The target was YhbY, a small RNA-binding protein involved in ribosome assembly in Pseudomonadota. Its binding site centred on a helix bearing both hydrophobic and acidic side chains, and extended onto neighbouring loops.

The target sequence was: MSTLLTSAQTRFLRGQAHDLKAMLQVGGKGVTDALVAEIDLALEHHELIKVKVAAEDREARDAMISDLADRTGAALVQRIGHTAVLYRQSKDKRQIVLPRN

The starting binder was an antibody Fv: VH: EVQLVQSGAEVKKPGESLKISCKGSGYIFTSYLIGWVRQMPGKGLEWMGIIYPRLSYTRYSPSFQGQVTISADKSITTAYLQWSSLKASDTAMYYCARFSLSYKEQYWGQGTLVTVSS VL: DIVMTQTPLSSPVTLGQPASISCRSSQSIEKDDPFSYLSWLQQRPGQPPRLLIYDISKRASGVPDRFSGSGAGTDFTLKISRVEAEDVGVYYCMQASFFTLTFGGGTKVEIK

Predicted complex (target, then binder):
């Protein structure tokens, strides 16, 4: 199940993500089981991450991003060109305090 | 409290199969990694592989790829290590360990001694 | 593949004196690297390993103050400020990156 965010929480996270650099990239093999596992670990460590998605077709890119979010249970905070911002609250390294509305 | 309880010691002959277990309790099984570690008599620790039950994802050390199978049964919160055909060189202590996803917590099973001799 | 090299192999120590154990990695490990982690484990005789230090320098729960970790880049150190009888055992550094783990060869601490 994907993480659910309010509009205020999404705006807050977009601000937090502004200066982040992409941590991981979807390569020529697409969305592999190994990549999903690595993104899951990155979310647990950082909660908020950027991922580059190298698909030139917009529909393929959006499908890959949706697949990543669904399989990791992350919220899609933002899409910036070929970059997706994902968020998931960490179970053992909680860092980001979300606004309450 | 977190506990990892491994199956009992095994005495086997070369060529026999074996599946040893590591039952976790006191935590959400799918939220943590389970690793298997070999320790040959008088030797150091060797990582064999790791499983992430939430995603049914395994990664093997290159030295153990194709030599063992790591699996888990989420319904009984148990991880497994198995051989299809044991060798005398498989004689060792085998540990399971639970790692948090950020590697800041570890819990270790008590070990399973496997002795393979003719 | 990352290689972890520990020195010394054996460290006989007089009770109450310090011990220092070194671990060198073949690749740089940074404290804020989101994908590379350095830990220290203790294995007492006849027991499974236990975590002493995580994230290079942070003590795990229940680990006495006499254990400290330090280092950066490729060089890391575990120090025991005053060795006690219960500290006898083998110490391992451990590197983890995503789903791969690498142990150092171990350092035996014993009372002379």
């Amino acid at each position: 199940m994907s993480t659910l965010l309010t509009s205020a929480q999404t705006r807050f996270l977009r601000g937090q993500a502004h200066d982040l650099k992409a941590m991981l990239q979807v390569g020529g093999k697409g969305v592999t089981d190994a990549l999903v596992a690595e993104i899951d670990l990155a979310l647990e460590h950082h909660e908020l991450i950027k991922v580059k998605v190298a698909a030139e077709d917009r529909e393929a890119r959006d499908a890959m991003i949706s697949d990543l979010a669904d399989r990791t249970g992350a919220a899609l905070v933002q899409r910036i060109g070929h970059t997706a911002v994902l968020y998931r609250q960490s179970k053992d390294k909680r860092q980001i305090v979300l606004p309450r509305n | 409290e977190v506990q990892l309880v491994q199956s009992g010691a095994e005495v086997k002959k070369p060529g026999e199969s074996l599946k040893i277990s590591c039952k976790g309790s006191g935590y959400i099984f799918t939220s943590y990694l389970i690793g298997w570690v070999r320790q040959m008599p008088g030797k150091g620790l060797e990582w064999m592989g790791i499983i992430y039950p939430r995603l049914s994802y395994t990664r093997y050390s290159p030295s153990f790829q194709g030599q063992v199978t790591i699996s888990a049964d989420k319904s009984i919160t148990t991880a497994y290590l198995q051989w299809s055909s044991l060798k005398a060189s498989d004689t060792a202590m085998y540990y399971c360990a639970r790692f948090s996803l950020s590697y800041k917590e570890q819990y270790w099973g008590q070990g399973t001694l496997v002795t393979v001799s003719s | 593949d990352i290689v972890m090299t520990q020195t010394p192999l054996s460290s006989p120590v007089t009770l109450g004196q310090p011990a220092s154990i070194s671990c060198r990695s073949s690749q740089s490990i940074e404290k804020d690297d989101p994908f590379s982690y350095l830990s220290w484990l203790q294995q007492r005789p006849g027991q499974p390993p236990r975590l002493l230090i995580y994230d290079i320098s942070k003590r795990a729960s229940g680990v006495p103050d006499r254990f400290s970790g330090s280092g950066a880049g490729t060089d890391f150190t575990l120090k025991i400020s005053r060795v006690e009888a219960e500290d006898v055992g083998v110490y391992y550094c451990m590197q983890a990156s995503f789903f791969t783990l690498t142990f150092g060869g171990g350092t035996k601490v014993e009372i002379k």

Residues are numbered sequentially along each chain; binder residues carry the prefix VH or VL, and all others belong to the target. All structures and changes in binding described here were computational predictions, not experimental observations. In the starting complex, VH CDR2 lay against target A34, V36, A37 and D40, VH CDR3 reached L41, E44 and D92, and the VL loops covered L24 and the helix from A37 to H46. Each mutant was compared with its parent, the best design at that point.

The first mutant, VL K31→N, replaced a CDR1 lysine that had no stable contact with the target. Our model suggested that the mutation enhanced recognition of YhbY. The asparagine made no stable contact either, so the contacts did not explain the gain. This mutant became the parent.

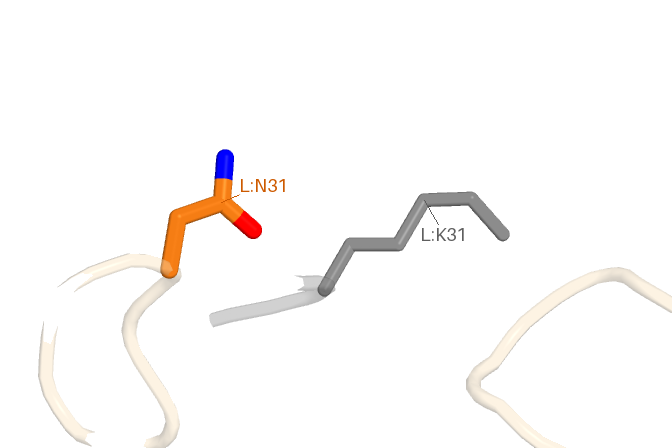
VL K31→N, with the old side chain in gray and the new in orange; target residues, blue in close-ups, were too distant to be drawn here. These views use one predicted model apiece and draw its polar contacts as dashes; a bond that most other predictions lack is treated as absent in the text.

VH L55→W altered a CDR2 leucine that rested on target V36 and A37. The predicted verdict on binding was much worse, and the mutation was discarded. The mutant could not be placed on the target with confidence, possibly because a broad, rigid indole did not fit where leucine lay close against the helix.

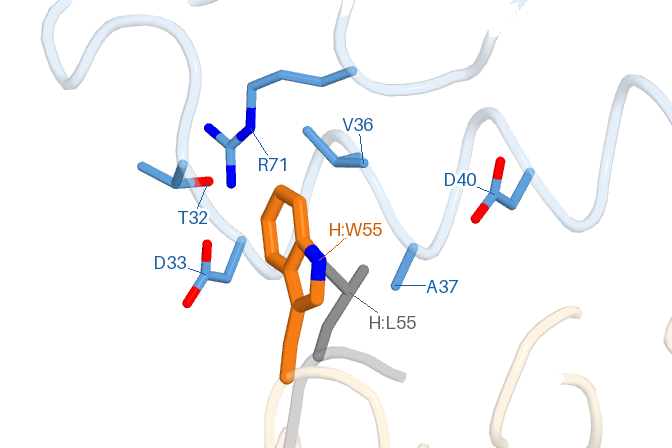
VH L55→W, overlaid on the parent's pose near target D33, V36, A37 and D40.

VH L55→H/VL P34→N changed the same leucine together with a CDR1 proline, which touched target M23 and formed a backbone hydrogen bond to H46. In this binder, the pair was predicted to reduce binding sharply. No reliable complex emerged. Both mutations put polar groups in place of nonpolar contacts, a plausible cost, although their effects could not be separated.

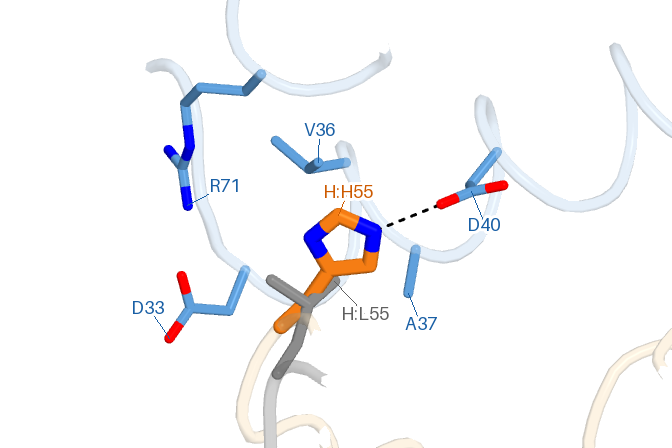
VH L55→H beside target V36, A37, D40 and R71.

In VH L55→N/VH S102→R, the leucine was exchanged along with a CDR3 serine that hydrogen-bonded to target D92, lay against K93 and made a backbone hydrogen bond to H45. Our model suggested that these mutations severely hindered recognition, and it gave no dependable binding geometry. Asparagine may have covered the hydrophobic patch poorly, or arginine may have been too long for the space near target K93.

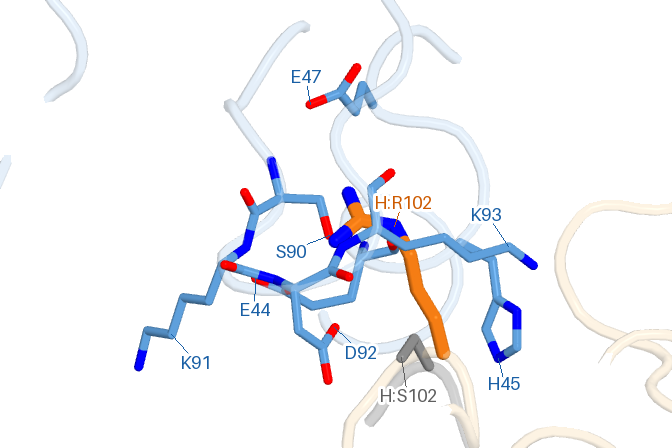
VH S102→R, overlaid on the parent's pose near target H45, D92 and K93.

VH Y52→R/VH Y103→R replaced two tyrosines. The first, in CDR2, contacted target A37 and hydrogen-bonded to D40; the second, in CDR3, lay on L41 and H45. The computed verdict was a large loss of binding, with no convincing placement of the antibody. Although the helix was acidic, added positive charge apparently could not compensate for removing both rings.

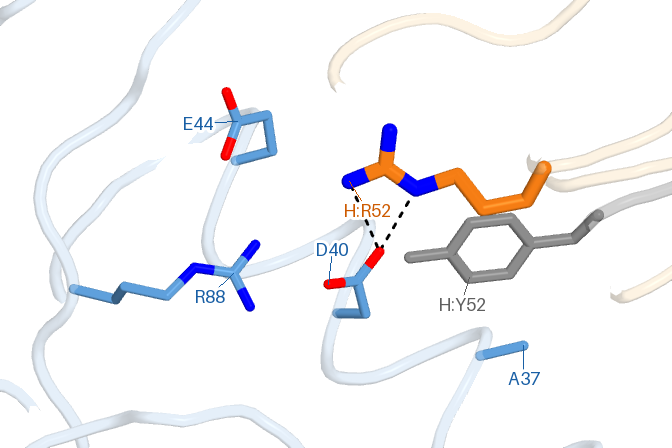
VH Y52→R with target A37, D40, E44 and R88.

VH S102→N changed only the serine next to target H45, D92 and K93. This mutation was predicted to weaken binding greatly, and the resulting complex was too uncertain to interpret. Since asparagine can also form hydrogen bonds, its greater bulk or an effect on the shape of the loop was a likelier cause than polarity.

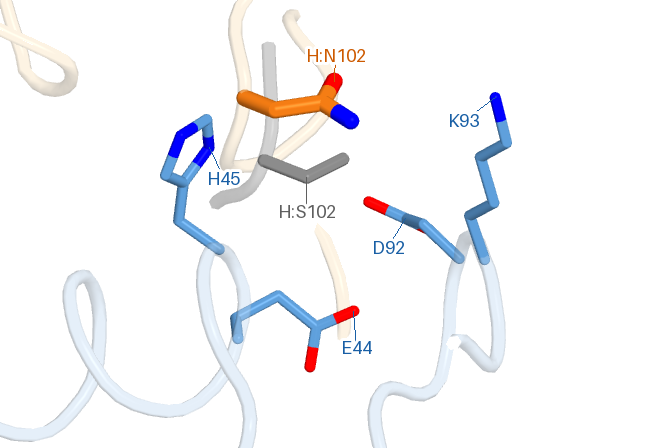
VH S102→N with target E44, H45, D92 and K93.

VH Y52→E/VH R59→K combined replacement of the tyrosine over target A37 and D40 with that of a CDR2 arginine that only grazed E38 in the parent. Our model indicated that the combination strongly impaired recognition. It yielded no trustworthy structure. Repulsion between the new glutamate and target D40 was a reasonable explanation, but the lysine could also have contributed.

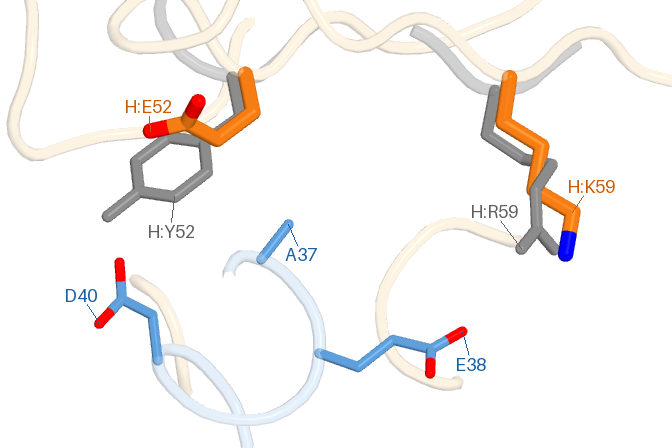
VH Y52→E/VH R59→K, overlaid on the parent's pose near target A37, E38 and D40.

VL F98→N/VL F99→I altered adjacent CDR3 phenylalanines, the first lying against target L24 and E38 and the second against A37, E38 and L41. The verdict was that modelled binding worsened greatly, and no well-defined complex was found. The two rings probably supplied a broad nonpolar surface that the smaller replacements could not reproduce. The parent therefore still carried only VL K31→N.

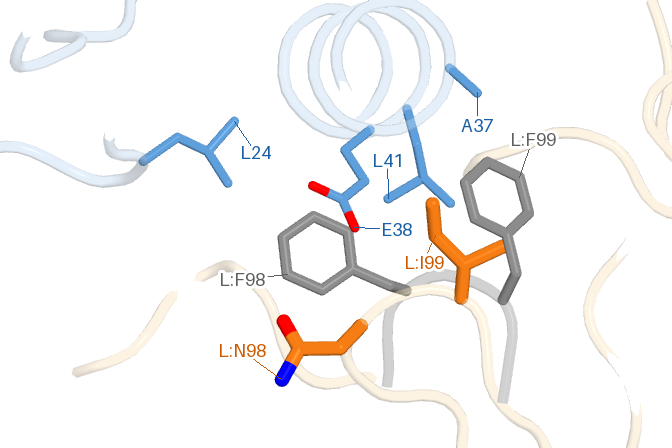
VL F98→N/VL F99→I, overlaid on the parent's pose near target L24, A37, E38 and L41.

VH Y52→T/VH Y103→W returned to the tyrosines that contacted target A37 and D40, and L41 and H45, respectively. In this binder, the two mutations were expected to reduce binding severely. The antibody's position was left unresolved. Threonine may have been too short to reach target D40, and tryptophan may have crowded the helix, but neither was tested alone.

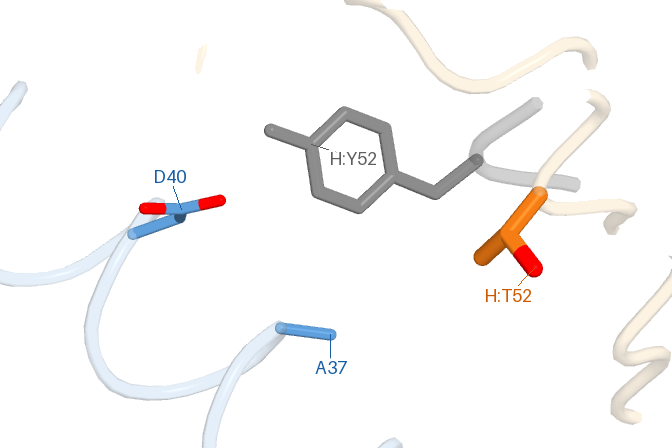
VH Y52→T, overlaid on the parent's pose near target A37 and D40.

VH S102→P substituted the serine that bonded to target H45 and D92 and touched K93. Our model suggested that the mutation enhanced recognition. The proline itself made no lasting contact, but the antibody shifted on the target: VH I28 now touched D92, and VH S31 contacted and hydrogen-bonded to E44. In exchange, VH Y52 left A37, and the hydrogen bonds from VH R54 to the R71 backbone and from VH S100 to D92 were lost. Proline restricts the backbone, so it may have favoured a loop shape that asparagine did not. The serine's own contacts were evidently dispensable, and this mutant became the parent.

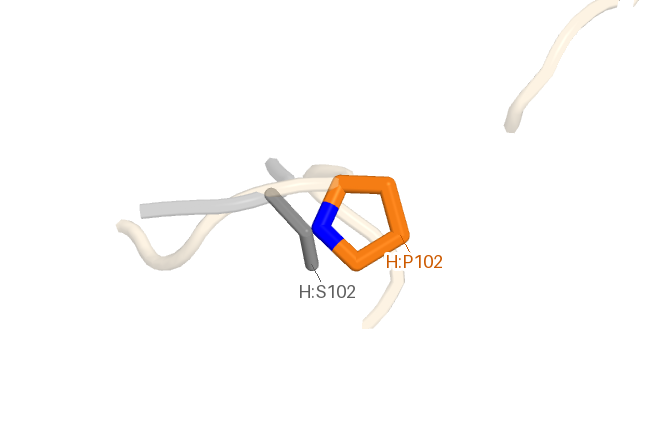
VH S102→P, with the earlier binder overlaid on the new pose and no target residue near enough to be drawn.

VH I28→T/VL P34→I changed CDR1 of both chains, where the isoleucine lay against target K91 and D92 and the proline against M23. The predicted binding verdict was an improvement. VH T28 kept both contacts and added a hydrogen bond to D92, while VL I34 reached H46 as well as M23. A hydroxyl suits a neighbouring carboxylate, and isoleucine offers more nonpolar surface than proline, so either could have been responsible. Both mutations were carried forward in the new parent.

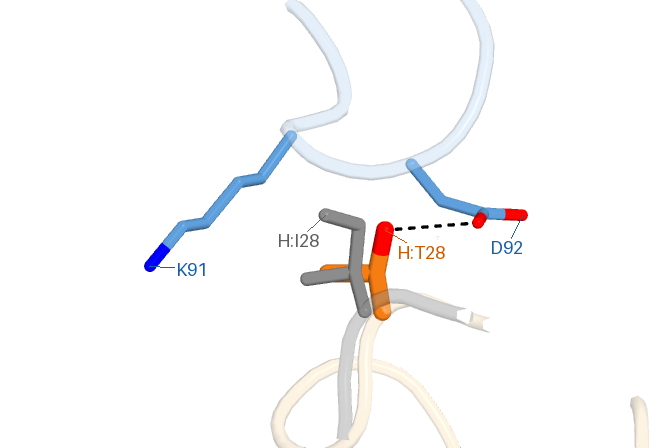
VH I28→T beside target K91 and D92.

VH Y52→R was then made alone, at a tyrosine that now lay on target D40 and L41 and hydrogen-bonded to D40. In this background, the mutation was computed to reduce binding drastically, and no credible arrangement of the complex was obtained. Arginine could in principle pair with aspartate, so the result suggested that the shape and packing of the ring mattered more than complementary charge.

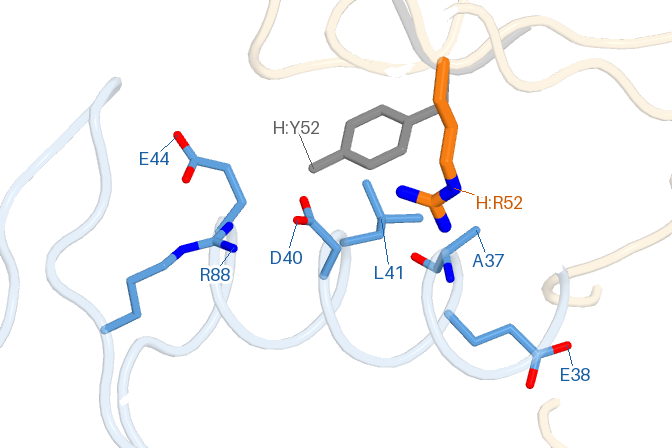
VH Y52→R, overlaid on the parent's pose near target A37, D40, L41 and E44.

VH R54→F replaced a CDR2 arginine that formed a salt bridge with target D40 but also sat near the like charge of R88. Our model suggested that the mutation hindered recognition. The phenylalanine contacted D40 and K91, and VH L101 gained a backbone hydrogen bond to H45. The salt bridge appeared to be worth more than these contacts and any relief of repulsion, and the arginine was retained.

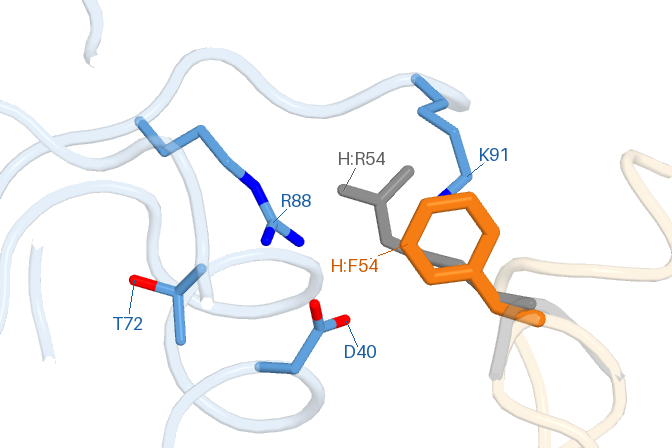
VH R54→F among target D40, T72, R88 and K91.

VH L55→R/VH S100→R changed the leucine, which now rested on target A37 and D40, and a CDR3 serine in marginal contact with H45. Here the verdict was weaker predicted binding. Yet VH R55 kept the leucine's contacts while adding a salt bridge to D40 and a hydrogen bond to the R71 backbone. VH R100 lay against H45 and bonded to its backbone, and VH L101 gained a backbone hydrogen bond to the same histidine, although VH Y32 lost contact with it. The cost of desolvating and ordering two long, charged side chains may have outweighed the new bonds. Neither mutation was kept.

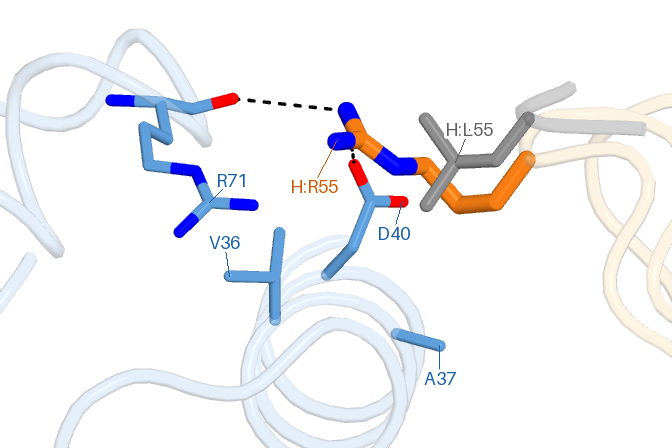
VH L55→R with target V36, A37, D40 and R71.

VL F98→H exchanged the phenylalanine on target L24 and E38 for a smaller, polar ring. In this binder, the mutation was predicted to leave binding essentially unaltered. The histidine lost L24 but contacted and hydrogen-bonded to E38. Elsewhere, VH Y52 gained contact with A37, VH L55 with V36, and VL F35 with E38. These gains seemed to balance the lost hydrophobic contact, and the parent was retained.

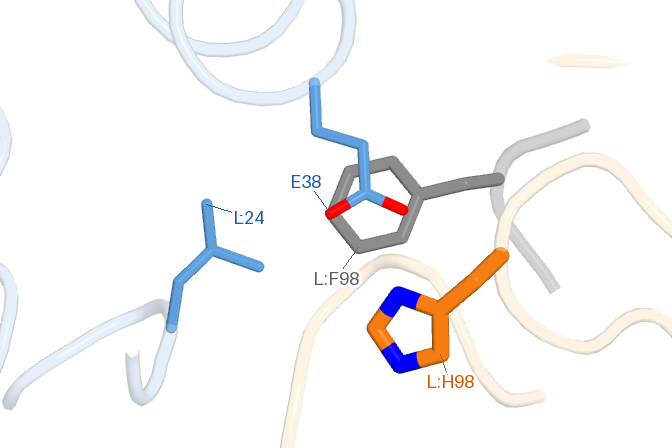
VL F98→H near target L24 and E38, with the parent overlaid on the new pose.

VH Y52→S removed the ring that covered target D40 and L41 and presented a hydroxyl to D40. Our model suggested that the mutation greatly hindered recognition, and it could not settle on a binding mode. Serine also bears a hydroxyl, but presumably could neither hold it far enough out nor fill the space left by the ring.

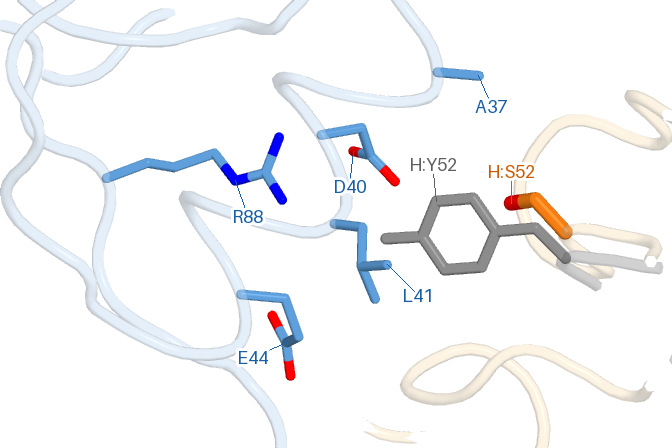
VH Y52→S, overlaid on the parent's pose near target A37, D40, L41 and E44.

The best design overall was thus VH I28→T/VH S102→P/VL K31→N/VL P34→I. It had a confidently modelled interface and was predicted to bind far better than the starting antibody.

Its sequence was: VH: EVQLVQSGAEVKKPGESLKISCKGSGYTFTSYLIGWVRQMPGKGLEWMGIIYPRLSYTRYSPSFQGQVTISADKSITTAYLQWSSLKASDTAMYYCARFSLPYKEQYWGQGTLVTVSS VL: DIVMTQTPLSSPVTLGQPASISCRSSQSIENDDIFSYLSWLQQRPGQPPRLLIYDISKRASGVPDRFSGSGAGTDFTLKISRVEAEDVGVYYCMQASFFTLTFGGGTKVEIK

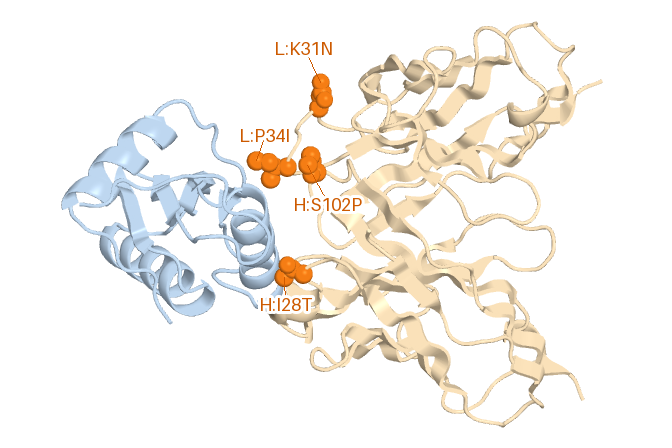
The whole final complex, with the target in pale blue, the binder in pale orange and the side chains that differ from the start as orange spheres.

Taken together, the predictions favoured a binder that covered the target helix with aromatic and aliphatic side chains and met its acidic residues with a few well-placed polar groups. The clearest preferences lay around target D40: tyrosine at VH 52, for packing and a hydrogen bond, and arginine at VH 54, for the salt bridge. Leucine was preferred at VH 55, over target A37. VL F98 and VL F99 covered the patch formed by L24, A37, E38 and L41, with histidine tolerated at VL 98. VH Y57, VH L101 and VL F35 extended this surface but were never varied.

Around that core, the predictions favoured proline at VH 102 and asparagine at VL 31, neither in steady contact with the target. They also favoured, as a pair, a small hydrogen-bonding residue at VH 28 beside D92 and a branched hydrophobic one at VL 34 against M23 and H46. They argued against removing the ring at VH 52, replacing both VL CDR3 phenylalanines with non-aromatic residues, and placing tryptophan at VH 55 or asparagine at VH 102. Nor did the acidity of the site reward added arginine: every mutant that introduced one, alone or in combination, was predicted to bind less well than its parent.